Q: The target is a bacterial plasmid stabilization protein: MTYQLQFTDIALANLKKYPVKDQSLILGKTEQLADQPLQKSNVKRLVDFDVSYRLRAGNYRIFFERDDTLKIIDIIDILPRDRAYQRNR

The starting binder is a nanobody, numbered sequentially along its chain: QVQLQESGGGLVQSGGSLRLSCAASRNISSLSAVGWYRQAPGNQRELVASIFSFGIELYVDSVKGRFTISRDIAENTVYLQMNSLNPEDTAVYYCKGERFRGDDTYDYWGKGTQVTVSS

Here is the predicted structure of the unmutated complex.
Amino acid sequence: MTYQLQFTDIALANLKKYPVKDQSLILGKTEQLADQPLQKSNVKRLVDFDVSYRLRAGNYRIFFERDDTLKIIDIIDILPRDRAYQRNR
Amino acid sequence: QVQLQESGGGLVQSGGSLRLSCAASRNISSLSAVGWYRQAPGNQRELVASIFSFGIELYVDSVKGRFTISRDIAENTVYLQMNSLNPEDTAVYYCKGERFRGDDTYDYWGKGTQVTVSS
């Protein structure tokens, strides 16, 4: 069952800064996530972090929340791998 | 299976405008993304613009500000409005639809429509 996808303003602003090839990859991965949110290999549950999940998309990390009752995926932020886990940034 | 049909190509002078249409045989909202690609002679097919199911639009730098992608769910059609055309825009333009089914991606291509921009 397909989830509804939504993006925070911060996630969209960051996405638009990246090369168009990377934007295409990232958006494709978010569409795949919304179609099958339980895909294991690219998704990791985060512990002791302000966002519950991350999805790998090449050199980027997509941080998201998932509401299985409402069938919503909320894309919180999209960051390059090198910046993805920095506190308070 | 989704079939895509492009229309709206033609010959136009530099500075002119064209609007391409991509009509889908089935409900276009079932596609994860619909995009326009172009191929000039001797070159690889390249992305021009895409619109994703959530309405996010993507443009390559060479067309930003000149081209606008849009979709009309009721008409089952995706459009590419091309303004301020120049000879470097001359190519065959292809519509591509993508659908995700789990780990599988299904690609659907139109047959293409020629756009020729004279100086």

How does it sit?

A: Structures and binding changes here are all computed, with a model judging each variant's interface, so nothing is measured. The binder's CDR2 lies across the target's strand residues L5 and F7 and a helical surface including L12, K16, V20, Q23, S24, L27 and E31. CDR1 touches the target's E31, and CDR3 extends from its G28, E31 and Q32 to D35 and loop residue Q39. Each design is compared with the baseline, the best one so far.

Q: F52, in CDR2, rests against the target's L27 and E31. Is F52N a gain-of-affinity mutation?

A: No, predicted affinity drops sharply. The model cannot place this design on the target with confidence. A small polar amide probably cannot replace the ring's cover over the target's L27.

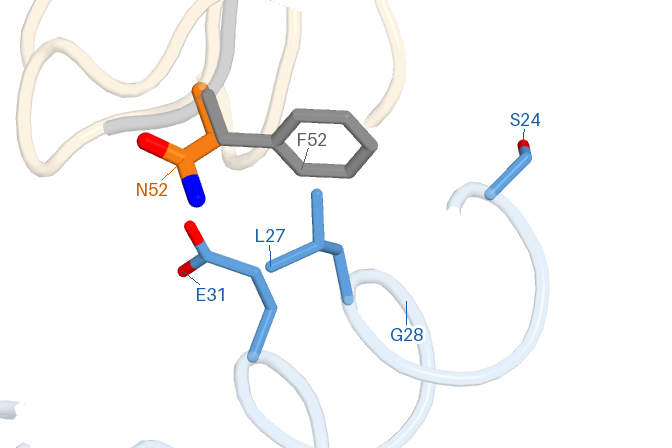
F52N laid onto the baseline's pose, with the old side chain gray, the new one orange, and target residues S24, L27, G28 and E31 blue. Each close-up shows one of several predicted models, with close polar atoms joined by dashes; a bond that most other predictions lack is treated as absent in the text.

Q: E57, in CDR2, makes a backbone hydrogen bond to the target's K16. If we make E57H, do we lose affinity?

A: Yes, predicted affinity falls. H57 has no consistent contact with the target. Histidine has the same backbone atoms, so the effect may be indirect: glutamate's negative charge could help hold the loop near the lysine.

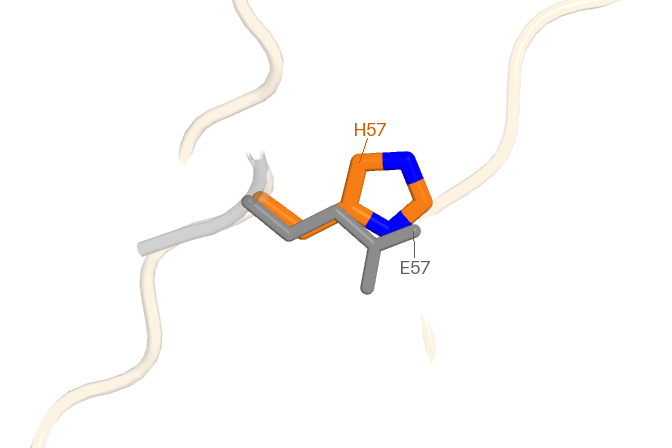
E57H, with no target residue close enough to draw.

Q: Should F52H and F54I go together into the affinity-maturation round? F52 meets the target's L27 and E31, and F54, also in CDR2, meets its L5 and F7.

A: They are optional; predicted binding seems unaffected. Both new residues keep those partners. H52 adds a hydrogen bond to the target's E31 and the binder's D103 gains a backbone bond to Q32, but the binder's S53 loses its bonds to E31. Gains and losses may cancel, and the starting design remains the baseline.

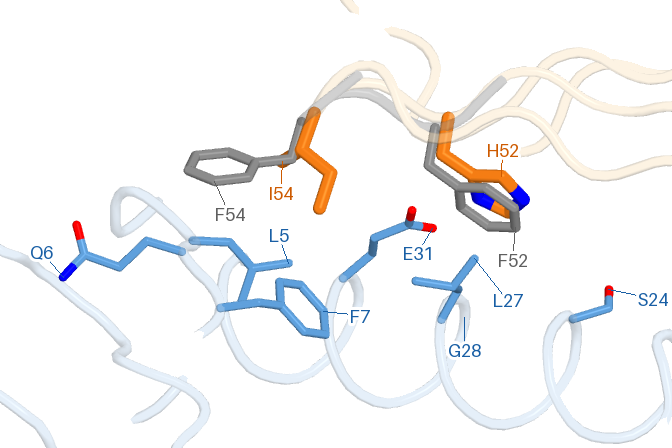
F52H and F54I with target residues including L5, F7, L27 and E31.

Q: L58, in CDR2, nestles against the target's V20, Q23 and S24. What's the likely effect of L58F?

A: Likely a large loss in binding. No reliable binding arrangement emerges. The rigid ring may be too bulky for a spot that leucine fits.

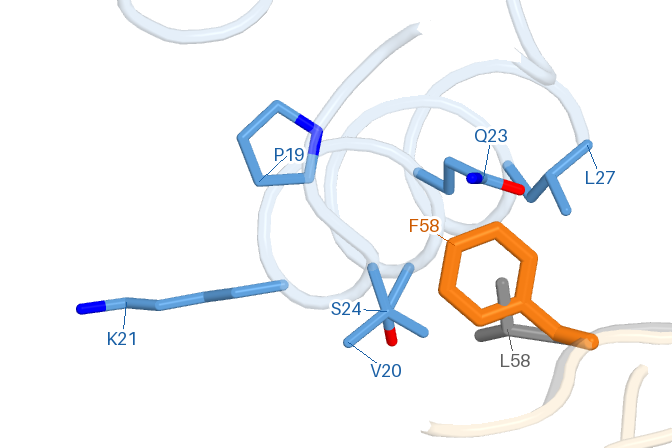
L58F laid onto the baseline's pose, near target residues including V20, Q23, S24 and L27.

Q: Is binding enhanced by F52W, which replaces the phenyl ring over the target's L27 and E31?

A: Yes, it is enhanced in the prediction, and this design becomes the baseline. W52 keeps those contacts and spreads onto the target's S24 and G28. Glycine has no side chain, so G28 probably leaves a flat stretch of helix that suits the broad indole. That seems to outweigh losing the backbone bond from the binder's S53 to E31.

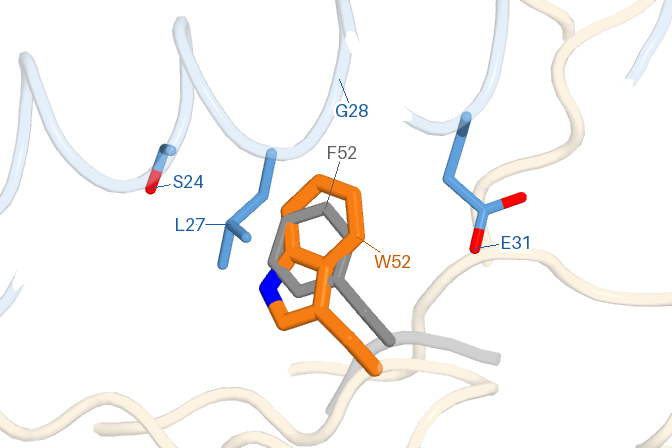
F52W with target residues S24, L27, G28 and E31.

Q: F100, in CDR3, covers the target's G28, E31 and Q32. I'm worried F100N might wreck binding. Should I be?

A: Somewhat, since binding is predicted to worsen. N100 touches the target's E31 and Q32 and hydrogen-bonds to E31, but leaves G28. The binder's W52 and S53 both lose their hold on E31. That disturbance may cost more than is gained elsewhere, where the binder's V60 meets V20 and its D103 forms a salt bridge with K40.

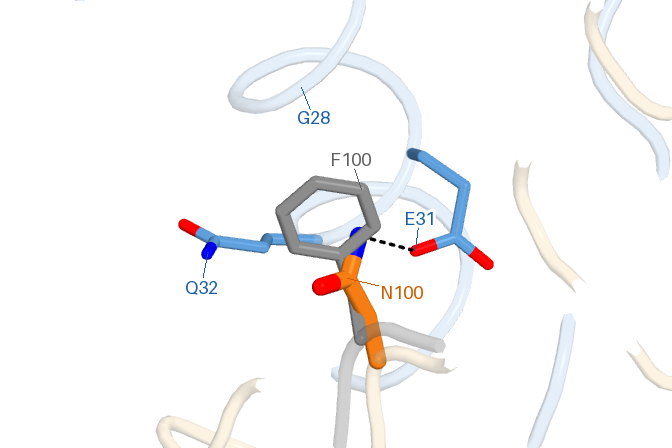
F100N with target residues G28, E31 and Q32.

Q: I56, in CDR2, sits among the target's F7, L12 and L27, and F100 lies over its G28, E31 and Q32. Does I56L with F100R gain affinity?

A: No, the pair reduces predicted affinity. L56 keeps the same hydrophobic neighbors. R100 keeps the target's G28 and Q32 but not E31, despite their opposite charges, and the binder's S32 and W52 also lose E31. Poorer packing around that glutamate is a plausible cause, though neither mutation can be blamed separately.

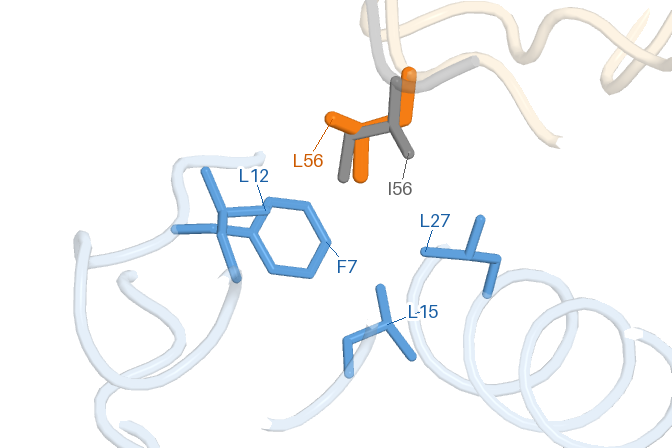
I56L with target residues F7, L12, L15 and L27.

Q: Y59, in CDR2, only grazes the target's V20. Would Y59F cost affinity?

A: No, modelled affinity is kept. F59 grazes the same residue, so the hydroxyl appears to add little. The baseline still carries F52W alone.

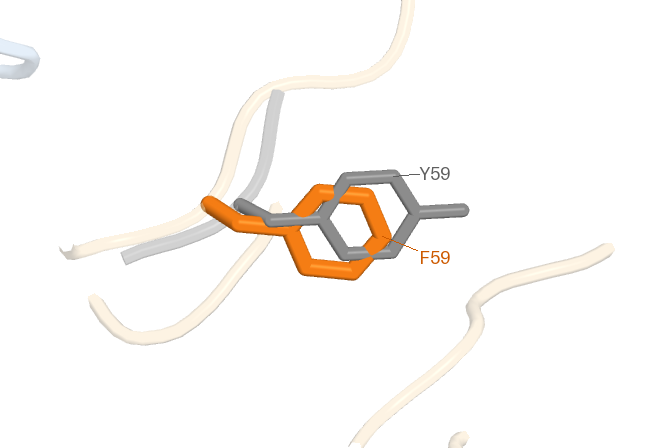
Y59F, with no target residue near enough to show.

Q: In this baseline, F54 contacts the target's L5, F7, L27 and E31. Does F54M belong in the maturation round?

A: Yes; it seems to boost predicted binding, and it joins F52W in the baseline. M54 keeps the target's F7, L27 and E31 and lets go of L5, so added contacts don't explain the gain. A flexible hydrophobic chain may simply settle between strand and helix more easily than a ring.

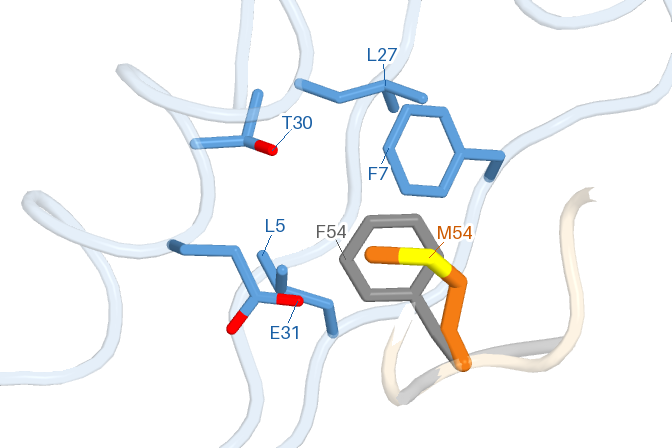
F54M with target residues L5, F7, L27, T30 and E31.

Q: With M54 in place, F100 still covers the target's G28, E31 and Q32. What's the likely effect of F100N now?

A: Likely no real change in binding. This time N100 keeps all those partners, and the binder's other contacts with E31 hold. The earlier loss may therefore reflect disruption around E31 more than a need for the ring. The baseline keeps F100.

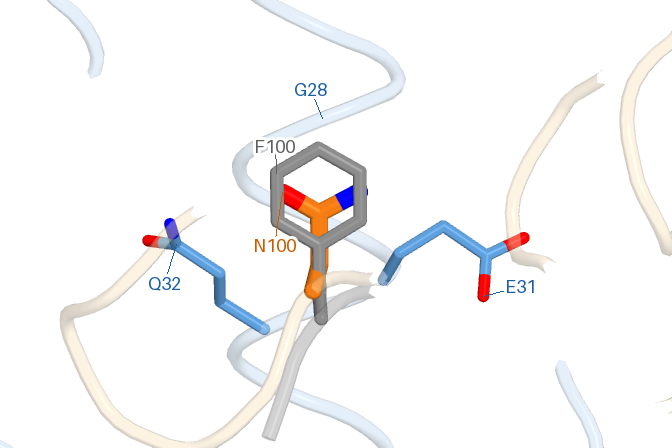
F100N in the M54 background, with target residues G28, E31 and Q32.

Q: S53, in CDR2, hydrogen-bonds to the target's E31. Is binding enhanced by S53F?

A: No, predicted binding is greatly diminished. F53 only brushes that glutamate. Phenylalanine has no hydroxyl to offer the carboxylate, and its bulk probably fits poorly here.

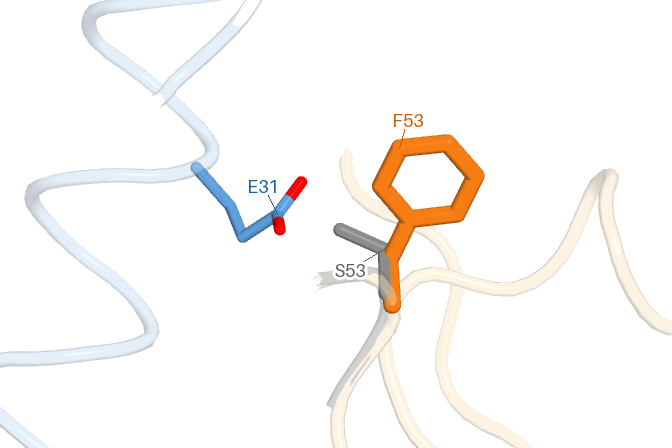
S53F with target residue E31.

Q: D104, in CDR3, has no lasting contact with the target. Should I worry about D104G?

A: No, it seems to leave predicted binding alone. G104 skims the target's Q32, while the binder's R101 gains a backbone hydrogen bond to Q32 and leans on D35. These additions bring no clear benefit, and the mutation is not kept.

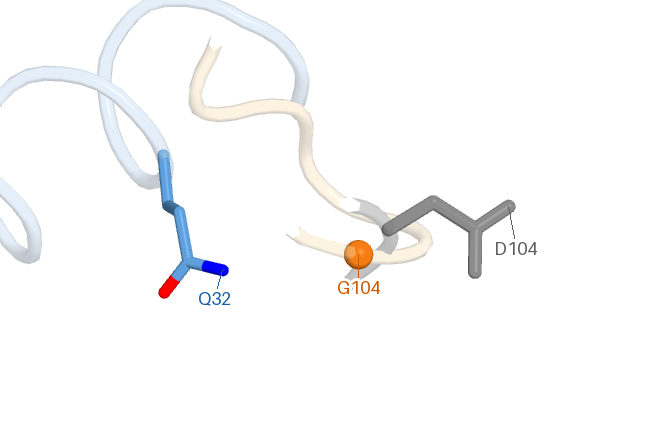
D104G with target residue Q32.

Q: D107, further along CDR3, also lacks a regular partner on the target. Is D107E a gain-of-affinity mutation?

A: No, computed affinity is essentially unchanged. The longer side chain carries the same charge and still doesn't engage the target.

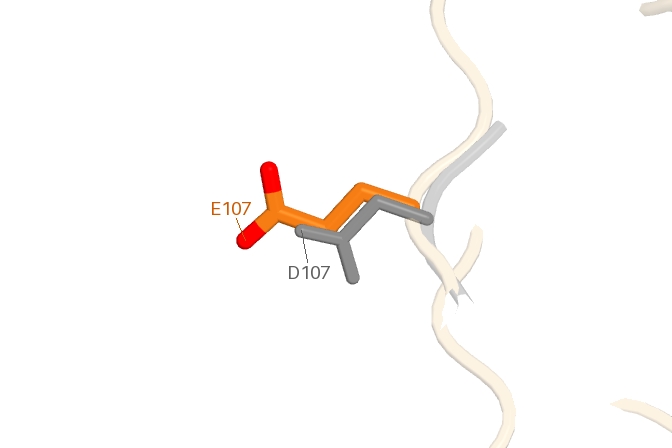
D107E, with no target residue within drawing range.

Q: T105, in CDR3, lightly touches the target's Q32. If we make T105V, do we lose affinity?

A: No, affinity is predicted to hold. Valine has nearly threonine's shape and makes the same faint contact, suggesting the hydroxyl matters little. The baseline stays as it is.

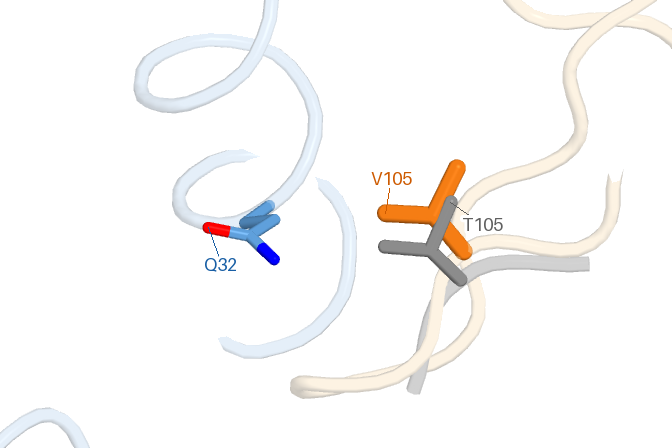
T105V with target residue Q32.

Q: Should F100L go into the maturation round, replacing the ring over the target's G28, E31 and Q32?

A: It is optional; binding seems unaffected in the model. L100 covers the same residues, again suggesting that this position need not be aromatic as long as the patch stays covered. F100 remains.

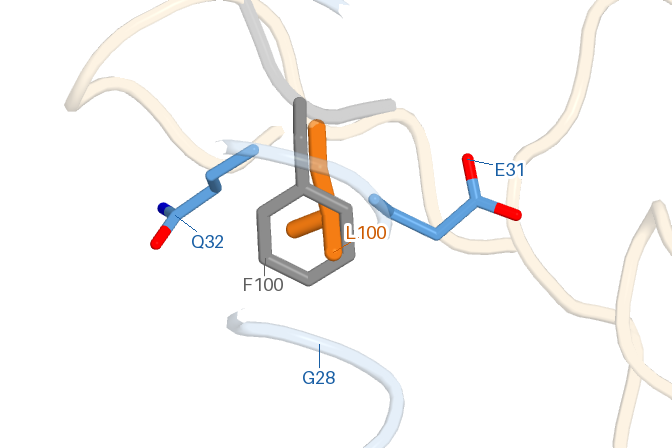
F100L with target residues G28, E31 and Q32.

Q: W52 spans the target's S24, L27, G28 and E31. What's the likely effect of W52H?

A: Likely a large loss in binding. H52 hydrogen-bonds to the target's E31 but lies against only L27. Histidine was tolerated alongside F54I when it replaced phenylalanine. Here it replaces tryptophan, and a polar bond apparently cannot repay so much lost surface.

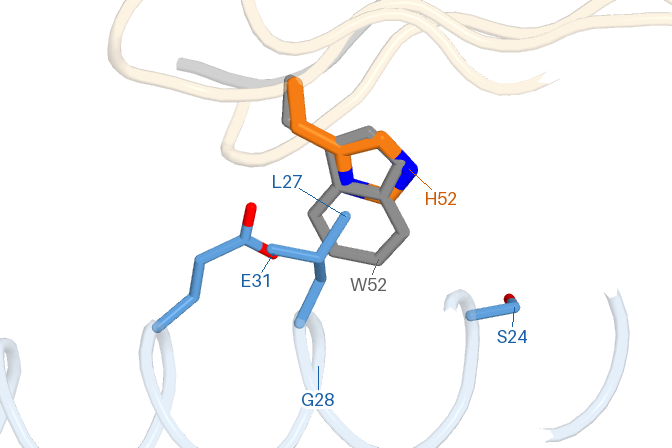
W52H with target residues S24, L27, G28 and E31.

Q: The binder's S32, in CDR1, touches the target's E31, and I56 sits among its F7, L12 and L27. Is binding enhanced by S32W with I56T?

A: No, it is strongly diminished in the prediction. W32 reaches the target's G28, E31 and Q32, while the binder's F100 loses E31 and its G102 loses a backbone bond to D35. T56 retains only the target's L27. Tryptophan may crowd CDR3, and the smaller, polar threonine may underfill the hydrophobic patch; either or both could be responsible.

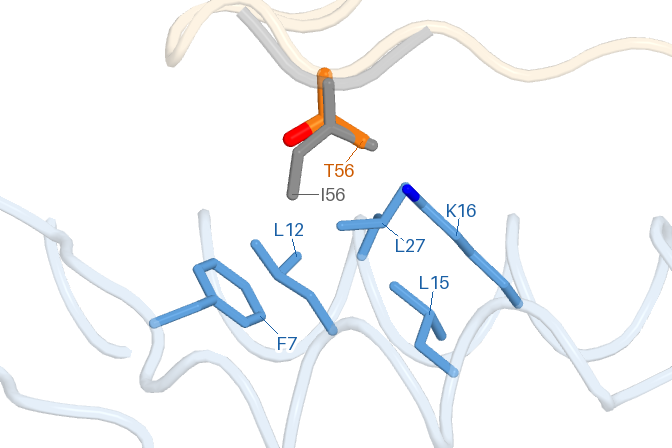
I56T with target residues F7, L12, L15, K16 and L27.

Q: In CDR3, G102 makes a backbone hydrogen bond to the target's D35, and T105 brushes its Q32. I'm worried G102V with T105V might wreck binding. Should I be?

A: No, the pair is predicted to enhance it, and both enter the baseline. V102 keeps the bond and adds side-chain contact with the target's loop residues Q36 and K40. V105 still just brushes Q32, to which the binder's R101 gains a backbone bond. Since T105V alone was neutral, G102V probably supplies the gain by filling space that glycine left empty.

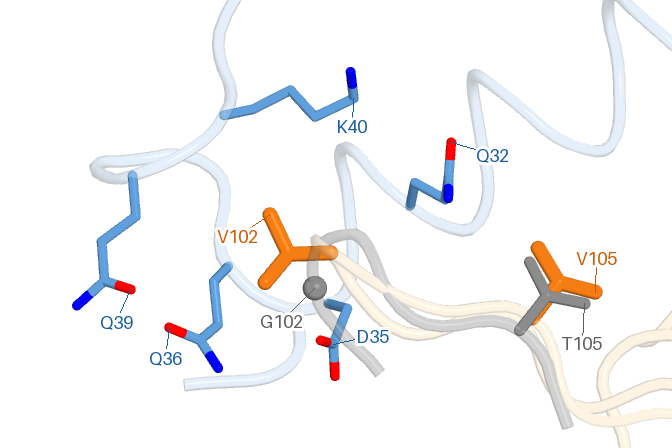
G102V and T105V with target residues Q32, D35, Q36, Q39 and K40.

Q: D107 remains without a stable target contact. On this baseline, is D107E a gain-of-affinity mutation?

A: No, predicted affinity stays about the same. E107 still finds no partner, and although the binder's R101 gains packing against the target's D35, the mutation is not carried forward.

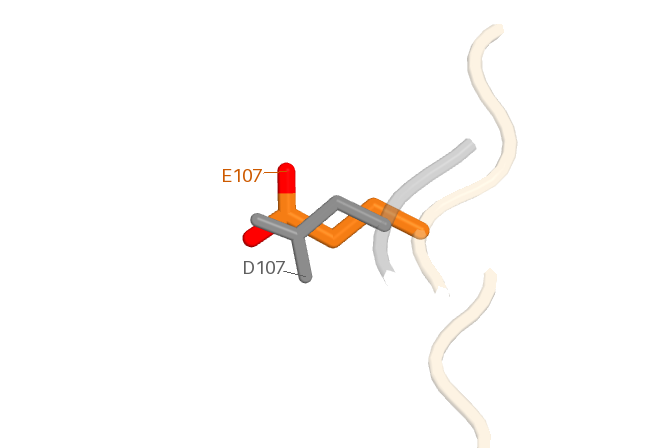
D107E in the V102 and V105 background, with no target residue close enough to draw.

Q: Which design is best overall?

A: The one with F52W, F54M, G102V and T105V. Its interface is confidently modelled, and it is predicted to bind far better than the start. Its sequence is: QVQLQESGGGLVQSGGSLRLSCAASRNISSLSAVGWYRQAPGNQRELVASIWSMGIELYVDSVKGRFTISRDIAENTVYLQMNSLNPEDTAVYYCKGERFRVDDVYDYWGKGTQVTVSS

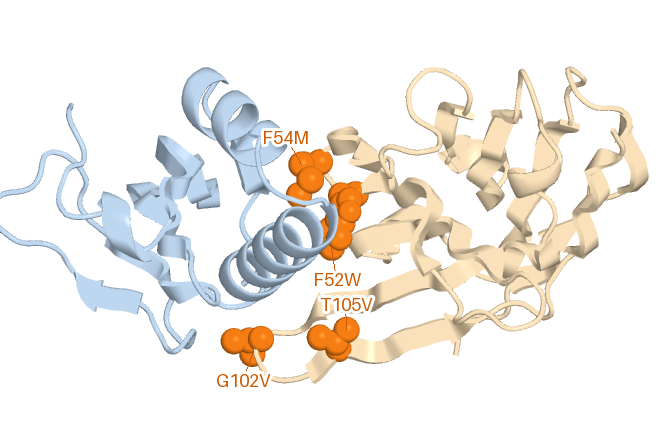
The final complex, with the target pale blue, the binder pale orange, and side chains that differ from the start as orange spheres.

Q: What does this target want from a binder?

A: The predictions favor a largely hydrophobic CDR2. They prefer tryptophan at 52 across the target's S24, L27, G28 and E31, and methionine at 54 against its F7. Isoleucine suits 56, among the target's F7, L12 and L27, and leucine suits 58, beside its Q23, S24 and L27. Polar support comes from the binder's S53, bonded to E31, and its E57, whose backbone bonds to K16.

In CDR3, they favor keeping the target's G28, E31 and Q32 covered from position 100, where leucine does about as well as phenylalanine and asparagine depends on the background. Valine at 102 reaches the target's Q36 and K40 while keeping the backbone bond to D35. In the final model, the binder's R101 also bonds to Q32 and forms a salt bridge with D35. Binder positions 59, 104, 105 and 107 tolerate the mutations tried.

The predictions disfavor smaller polar residues in place of W52, phenylalanine at 53 or 58, histidine at 57, and the pairs I56L with F100R and S32W with I56T. On this surface, extra bulk seems to help where it adds close packing and leaves the neighboring side chains' hold on the target's E31 intact.